A tyrosine on a β-strand, with an aspartate and several aliphatic side chains nearby, marks the site where a nanobody (VHH) is modelled against 8-oxo-dGTP diphosphatase from an unclassified Candidatus Omnitrophota bacterium. All the structures and binding effects here come from computation, and none has been measured.

The target, possibly a single domain of the enzyme, is: MKPHLDVVAGLIKQGDKILISQRKENDTFGLLWEFPGGKIEEGESLEEALKREIKEELGVEIKSKKLIHTFEDETEKLKITVYLLEGEITKGKLQALECNNFAMVSLEKLKEFELAPVDKKILHFLQCNYKATPPEEN

The starting nanobody is: QVQLVESGGGLVQAGGSLRLSCAASGFTSSNYITYWYRQAPGKEREWVAAITSNNRYTEYADSVKGRFTISRDNAKNTVYLQMNSLKPEDTAVYYCYVNSDDEYWGQGTQVTVSA

This is the structural model for those sequences.
Amino acid sequence: MKPHLDVVAGLIKQGDKILISQRKENDTFGLLWEFPGGKIEEGESLEEALKREIKEELGVEIKSKKLIHTFEDETEKLKITVYLLEGEITKGKLQALECNNFAMVSLEKLKEFELAPVDKKILHFLQCNYKATPPEEN
Amino acid sequence: QVQLVESGGGLVQAGGSLRLSCAASGFTSSNYITYWYRQAPGKEREWVAAITSNNRYTEYADSVKGRFTISRDNAKNTVYLQMNSLKPEDTAVYYCYVNSDDEYWGQGTQVTVSA
């Protein structure tokens, strides 16, 4: 049975800009960019996991909002489910504490960054499928 | 095809409780999120709660945390919203929503909370 990892990723916004972080050179997918997040630890809610990971990696506090979508990835060794959680920065200044770098970029500009594989799926979803407000119907 | 049918709405006095149901049929995806949204008269539709199809994770809007509980009975393919300590501000049409291979909305169920 292949191990299954639950990961939270943040769609963390400030205005029209989205937070991304760059993995350290020596990490898996080193120097590729990602929506920041990490492994959900046993007993954590999605919000708890995201708050912890963002504080550890980037030094800021966030408030989570809507759970947006799930994404799956699989290698020969591992299955991964990524839970994309909407969030916003509430306190602190960004610092690259456990990543190589970070950026606040518009959705349009994200295509210019070399993203990790699952993060490419997230970008595609955001460009094509993400709708912030449901349609009105009578 | 996919259908979502809400039920359980009604008139209740402030401080009371209601339980909404969203019965779903026709899904082929095993990994999706079911949401409750609500819309008060003259307001934009707003997100209330979400639950994953594997029953592991829930999330709530701040305005309802601690008062509302979303749950899922996978045997019945039904999602519930238990609403406690209701306030007049909770008065709205409540909608079940799924965004999987496409977007699916229920027709809504009215909740009215009197003072």

Residues are numbered sequentially along each chain, not by an antibody scheme. The nanobody's CDR1 lies along the target's strand around L67 to E72, its CDR2 faces the target's tyrosine, Y83, and its framework meets the target's K66 and C-terminal tail. Every replacement is made in the nanobody, and each round is compared with the incumbent, the best design so far.

Round 1 tries Y35L+R56L. Y35, in CDR1, rests against the target's K66 and L67 and hydrogen-bonds to the backbone of L67 and I68, while R56, in CDR2, forms a salt bridge with the target's D6. Predicted affinity falls sharply, and no reliable complex emerges. Leucine can supply neither polar interaction, so either loss could be responsible.

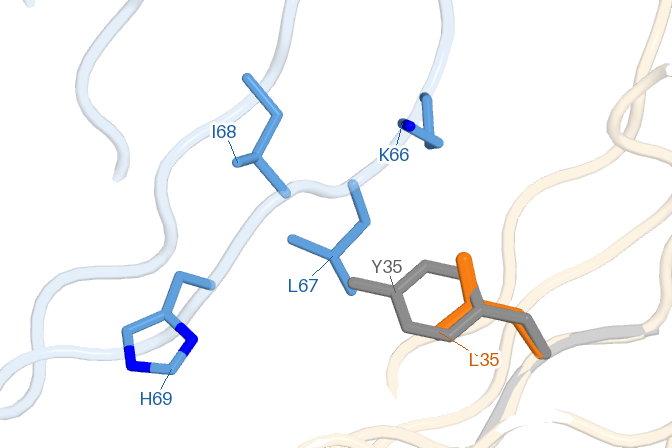
Y35L is overlaid on the earlier pose, with the old side chain gray, the new one orange and target residues K66 to H69 blue. These views use one predicted model apiece and draw its polar contacts as dashes; some don't hold up in repeat predictions, and the text doesn't count them.

Round 2 combines N31K+I33W+Y35D in CDR1. Besides Y35, this alters N31, which hydrogen-bonds to the target's T70 and E72, and I33, which lies against its L67, H69 and T70. The variant ranks far worse and cannot be placed with confidence. Crowding by tryptophan or a charge facing the target's backbone might explain it.

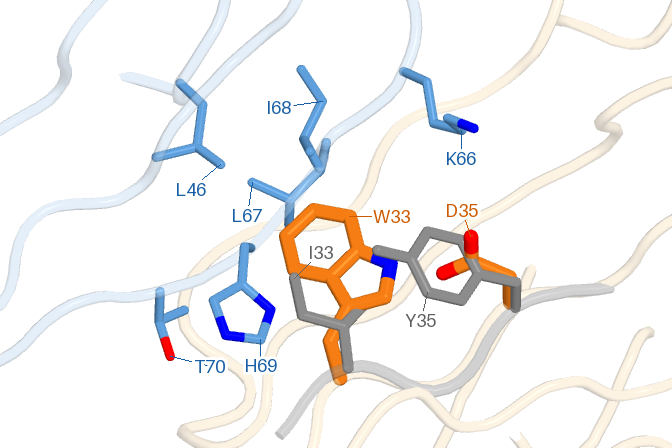
I33W and Y35D are overlaid on the earlier pose beside target residues K66 to T70.

In round 3, N31S+R56W changes the residues that reach the target's E72 and D6. The pair is predicted to be very damaging, leaving the binding mode uncertain. Serine may be too short to stand in for asparagine, and tryptophan cannot form a salt bridge.

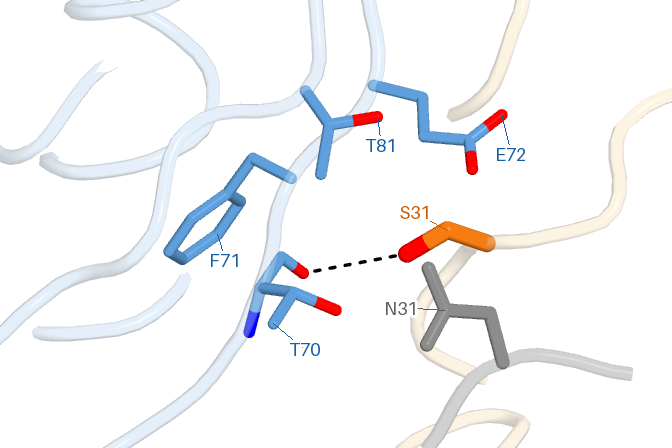
N31S is shown with target residues T70, F71, E72 and T81.

Round 4 pairs Y35L+T52Y, altering the contact with the target's strand and a CDR2 threonine that sits against the target's Y83. By the score it is far inferior, with no dependable pose. A ring at 52 may not fit, though Y35L clouds that reading.

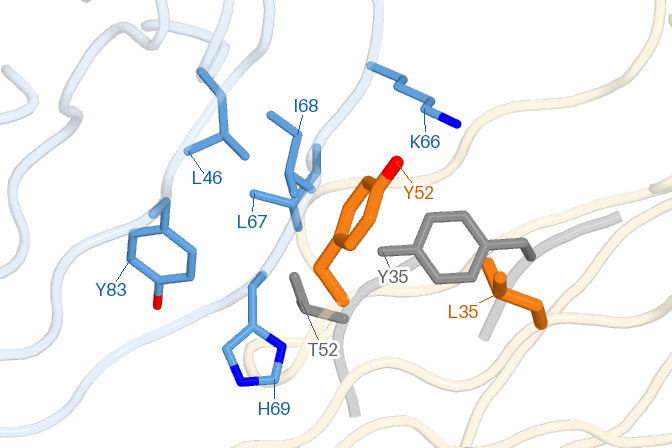
Y35L and T52Y appear with target residues including L67, I68 and Y83.

Round 5 makes N54G+R56D+Y57R in CDR2. N54 hydrogen-bonds to the target's Y83 and R56 pairs with its D6. Y57 also hydrogen-bonds to D6, and packs against D6, I40, L46 and Y83. Predicted affinity falls steeply, and the complex is unresolved. One plausible cause among several is that an acid now faces the target's aspartate.

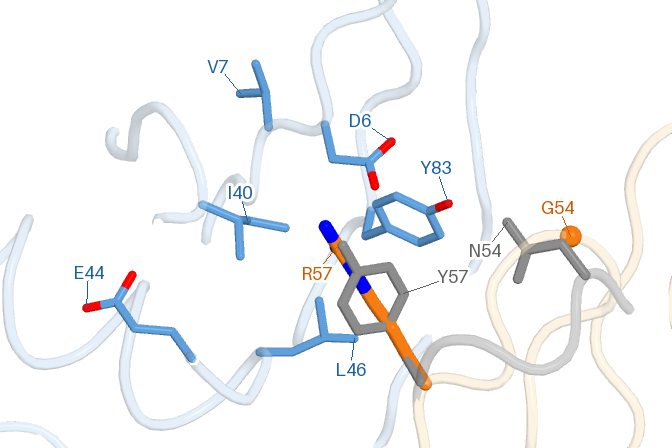
Y57R and N54G are overlaid on the earlier pose near target residues D6, I40, L46 and Y83.

Round 6 tests A50R+T52I+Y57N in the same loop. A50 has no lasting target contact, whereas T52 and Y57 both touch the target's Y83. This design ranks much worse and has no trustworthy placement. Asparagine would cover little of the surface under the ring, and the larger side chains at 50 and 52 may add strain.

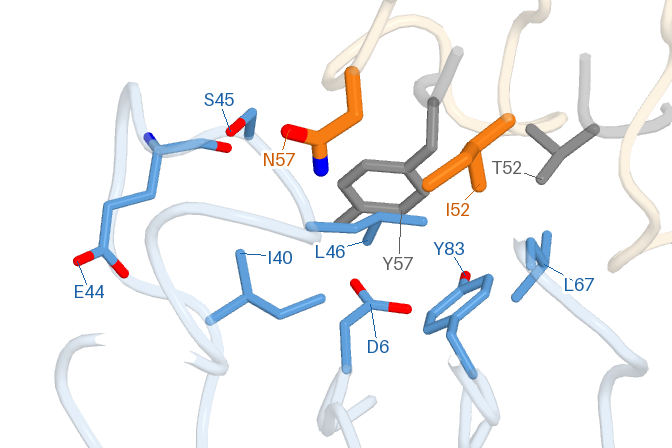
Y57N and T52I are drawn with target residues including D6, I40, L46 and Y83.

Round 7 makes Y57R alone, replacing the ring that lies across the target's I40, L46 and Y83. The change is predicted to be severely damaging, with no convincing complex. Although the target's D6 offers an opposite charge, this largely nonpolar patch probably suits a flat ring better than a flexible cation.

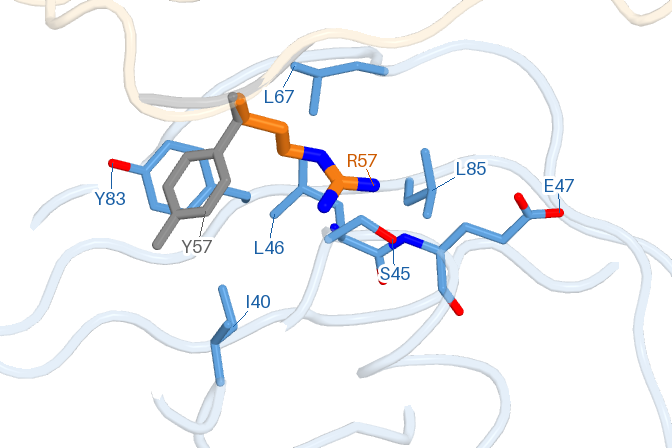
Y57R is overlaid on the earlier pose among target residues including I40, L46 and Y83.

In round 8, I33V trims one carbon from the side chain against the target's L67, H69 and T70. The result is far inferior by the score, and its pose is unreliable. Such a large response to a small change suggests that the fit here is exact, though no new contacts are available to confirm it.

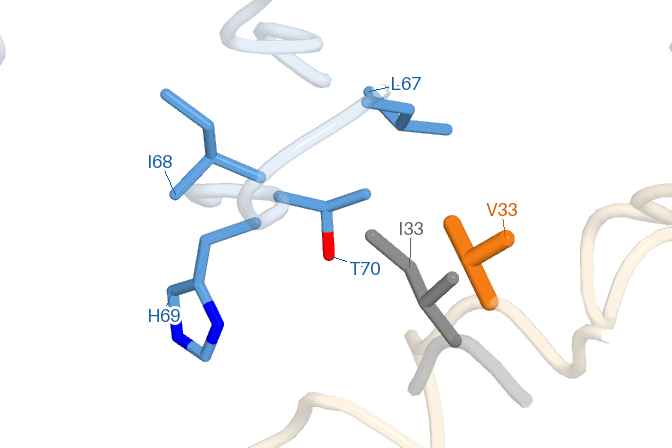
I33V is shown beside target residues L67 to T70.

Round 9 brings together T52I+Y57R, both at residues that pack against the target's Y83. Predicted affinity again falls a long way, without a settled pose. Y57R does this by itself, so little is learned about isoleucine at 52.

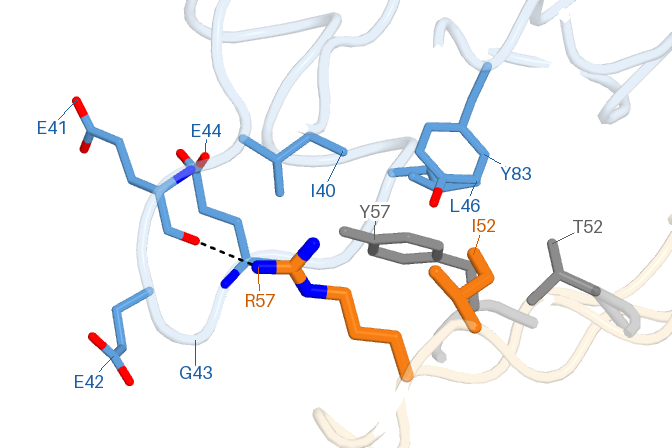
Y57R and T52I appear with target residues including I40, E44, L46 and Y83.

Round 10 tries R56K+Y57F+E59V. R56 and Y57 both bond to the target's D6. E59, also in CDR2, touches the target's L46 and L85 and hydrogen-bonds to the backbone of E47, close to that residue's negative charge. The design ranks better and becomes the incumbent. K56 keeps the salt bridge, F57 keeps the ring's packing without the hydrogen bond, and V59 meets the target's L67. Relief of charge repulsion is a plausible benefit, but the three replacements share the credit.

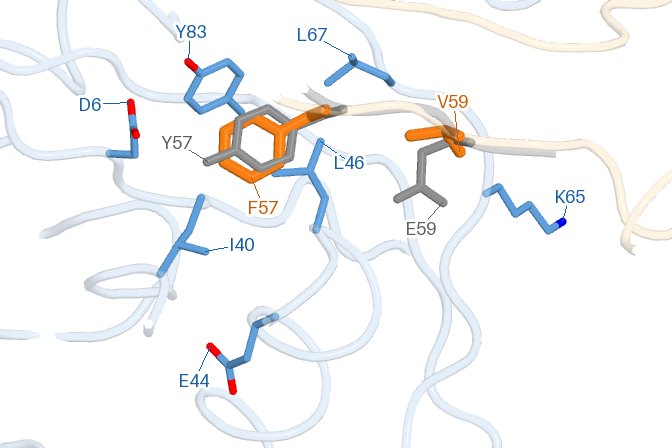
Y57F and E59V are shown with target residues including D6, I40, L46, L67 and Y83.

Round 11 makes D101N, at a CDR3 residue with no persistent target contact. Predicted affinity rises, and the replacement is carried forward. N101 also stays clear of the target, so contacts do not explain the gain.

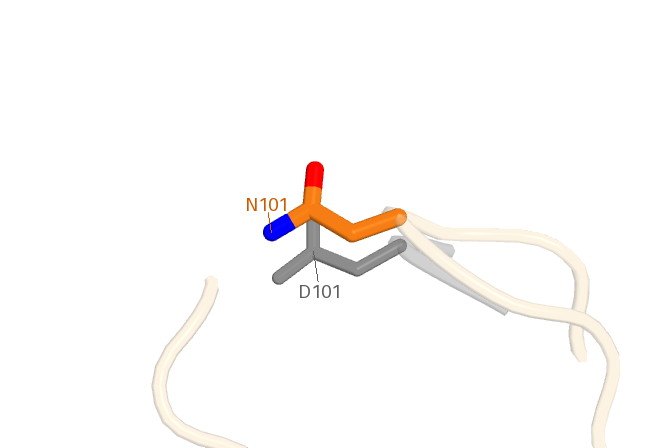
D101N is shown with no target residue near enough to draw.

In round 12, N54V+K56Y replaces the partners of the target's Y83 and D6. The variant is far inferior by the score. Neither new side chain holds a contact, and the nanobody's N31 stops packing against the target's E72. The nanobody's N55 picks up hydrogen bonds to D6 and Y83, apparently a poor substitute for the original polar pairings.

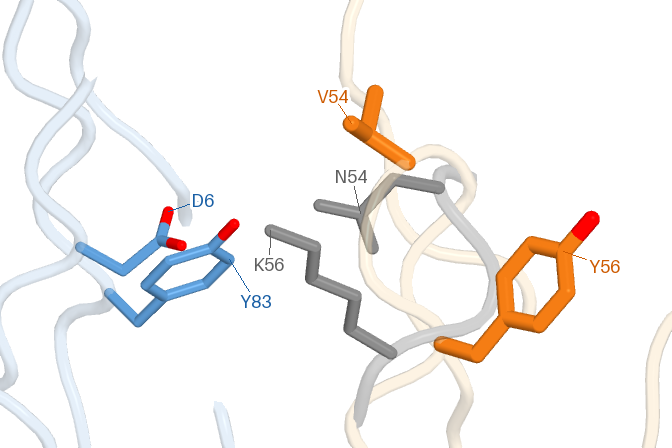
K56Y and N54V are drawn with target residues D6 and Y83.

Round 13 tests Y35N, where the tyrosine now leans on the target's K66 and still bonds to the backbone of L67 and I68. The replacement is predicted to be tolerated, ranking about level, and the incumbent stays. N35 only grazes the target's L67, while the nanobody's Y37 loses its hydrogen bond to K66 and gains packing on the target's P134. The ring at 35 thus seems dispensable, so its loss alone may not explain rounds 1, 2 and 4.

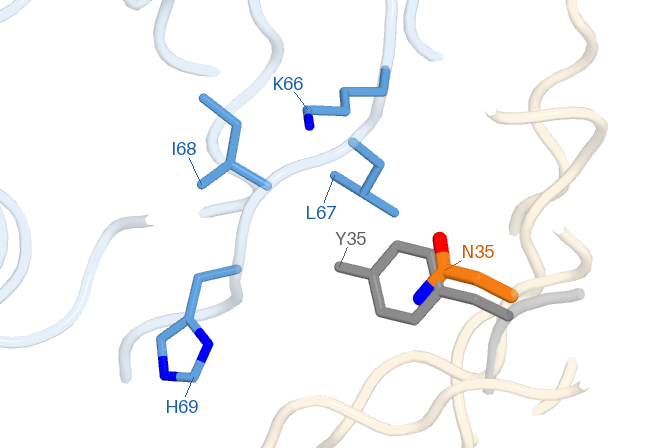
Y35N is shown beside target residues K66 to H69.

Round 14 pairs T52V+E103S. T52 sits against the target's Y83, and E103, in CDR3, has by now lost its initial salt bridge to the target's K131. The pair is predicted to be advantageous and joins the incumbent. V52 still packs on Y83, and S103 makes no regular contact. In the target's tail, P134 gains the nanobody's Y37 and Y97 and E136 gains its R45, though N31 packs less on the target's E72. Valine, shaped like threonine but nonpolar, may suit the ring better, but its effect is not isolated.

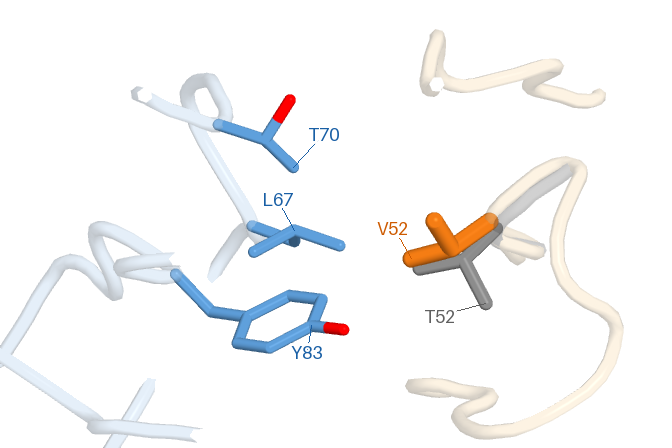
T52V appears with target residues L67, T70 and Y83.

Round 15 makes N31K+N54M, replacing asparagines that hydrogen-bond to the target's E72 and Y83. It ranks far worse. Neither new residue engages the target, the nanobody's I33 leaves T70, and its V52 takes over from V59 against L67. Its D62 also nears the target's like-charged E47. The asparagines may help hold the loops in register.

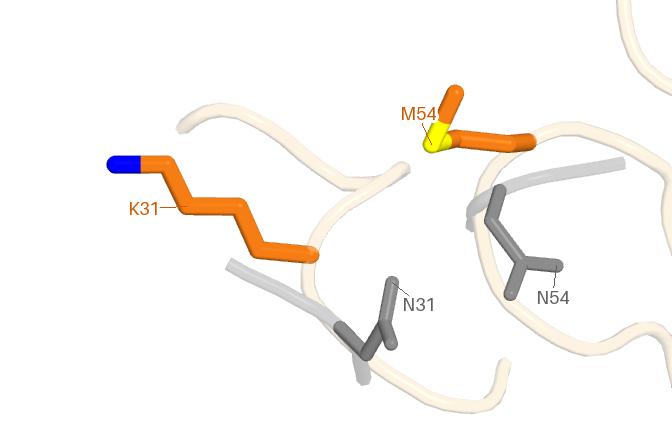
N31K and N54M are shown with the old binder overlaid on the new pose and no target residue in drawing range.

Round 16 tries T58D+N99E. T58, in CDR2, has no stable contact, and N99, in CDR3, just brushes the target's H69. Predicted affinity falls heavily, and no credible pose remains. The old contacts do not account for this, although the added negative charge could be unfavorable.

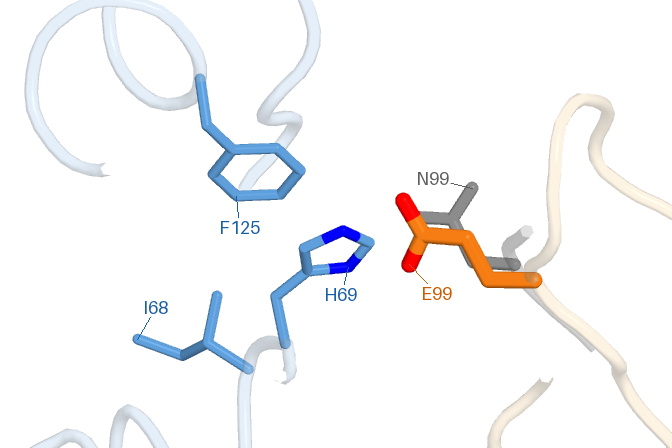
N99E is overlaid on the earlier pose near target residues I68, H69 and F125.

In round 17, I33L+F57I alters the packing against the target's L67, H69 and T70 and against its D6, I40, L46 and Y83. The combination is predicted to be highly damaging, with the complex left uncertain. Both positions stay hydrophobic, which suggests that shape matters at one or both.

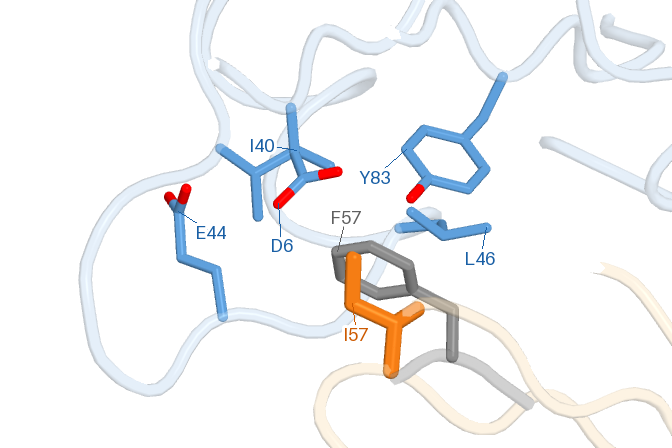
F57I is drawn with target residues D6, I40, E44, L46 and Y83.

Round 18 makes N31H+I33Q+F57L, changing those two packing residues and the hydrogen bond to the target's E72. By the score it is greatly inferior, and it has no secure placement. Losing the isoleucine or the ring could suffice, but the effects cannot be separated.

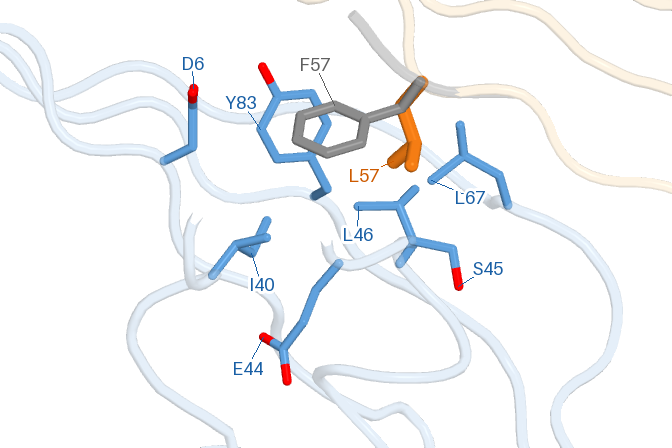
F57L is overlaid on the earlier pose among target residues including D6, I40, L46 and Y83.

The best design overall is the incumbent from round 14, carrying T52V+R56K+Y57F+E59V+D101N+E103S. It ranks far better than the start, and its interface is predicted with confidence.

Its sequence is: QVQLVESGGGLVQAGGSLRLSCAASGFTSSNYITYWYRQAPGKEREWVAAIVSNNKFTVYADSVKGRFTISRDNAKNTVYLQMNSLKPEDTAVYYCYVNSNDSYWGQGTQVTVSA

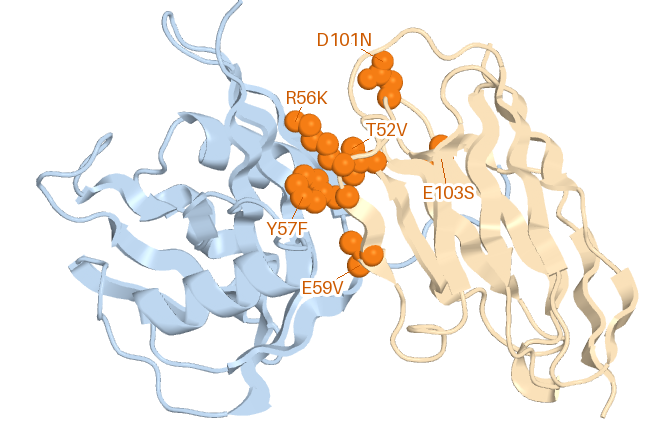
The whole final complex has the target in pale blue, the nanobody in pale orange and the side chains that differ from the start as orange spheres.

For this target, the predictions favor an aromatic ring at nanobody position 57 over the target's I40, L46 and Y83, and isoleucine at 33 against its L67, H69 and T70. These have the clearest support, since Y57R and I33V each cause a large predicted loss alone. Evidence from combined replacements favors lysine or arginine at 56 for the target's D6, and asparagines at 31 and 54 for its E72 and Y83. It also favors valine at 52 against Y83 and at 59 against the target's E47, L67 and L85. Position 35 accepts tyrosine or asparagine.

The nanobody's Y37, Q39, R45, W47, D62, Y97 and W105 complete the modelled interface with the target's K63, K65, K66 and tail, but were never varied. Every gain comes in a round that removes an acid, and both rounds that introduce acids at 35 or 56 rank far worse, as does T58D+N99E. The predictions therefore argue against adding negative charge, as well as against reshaping 33, removing the ring at 57 or giving up the positive charge at 56.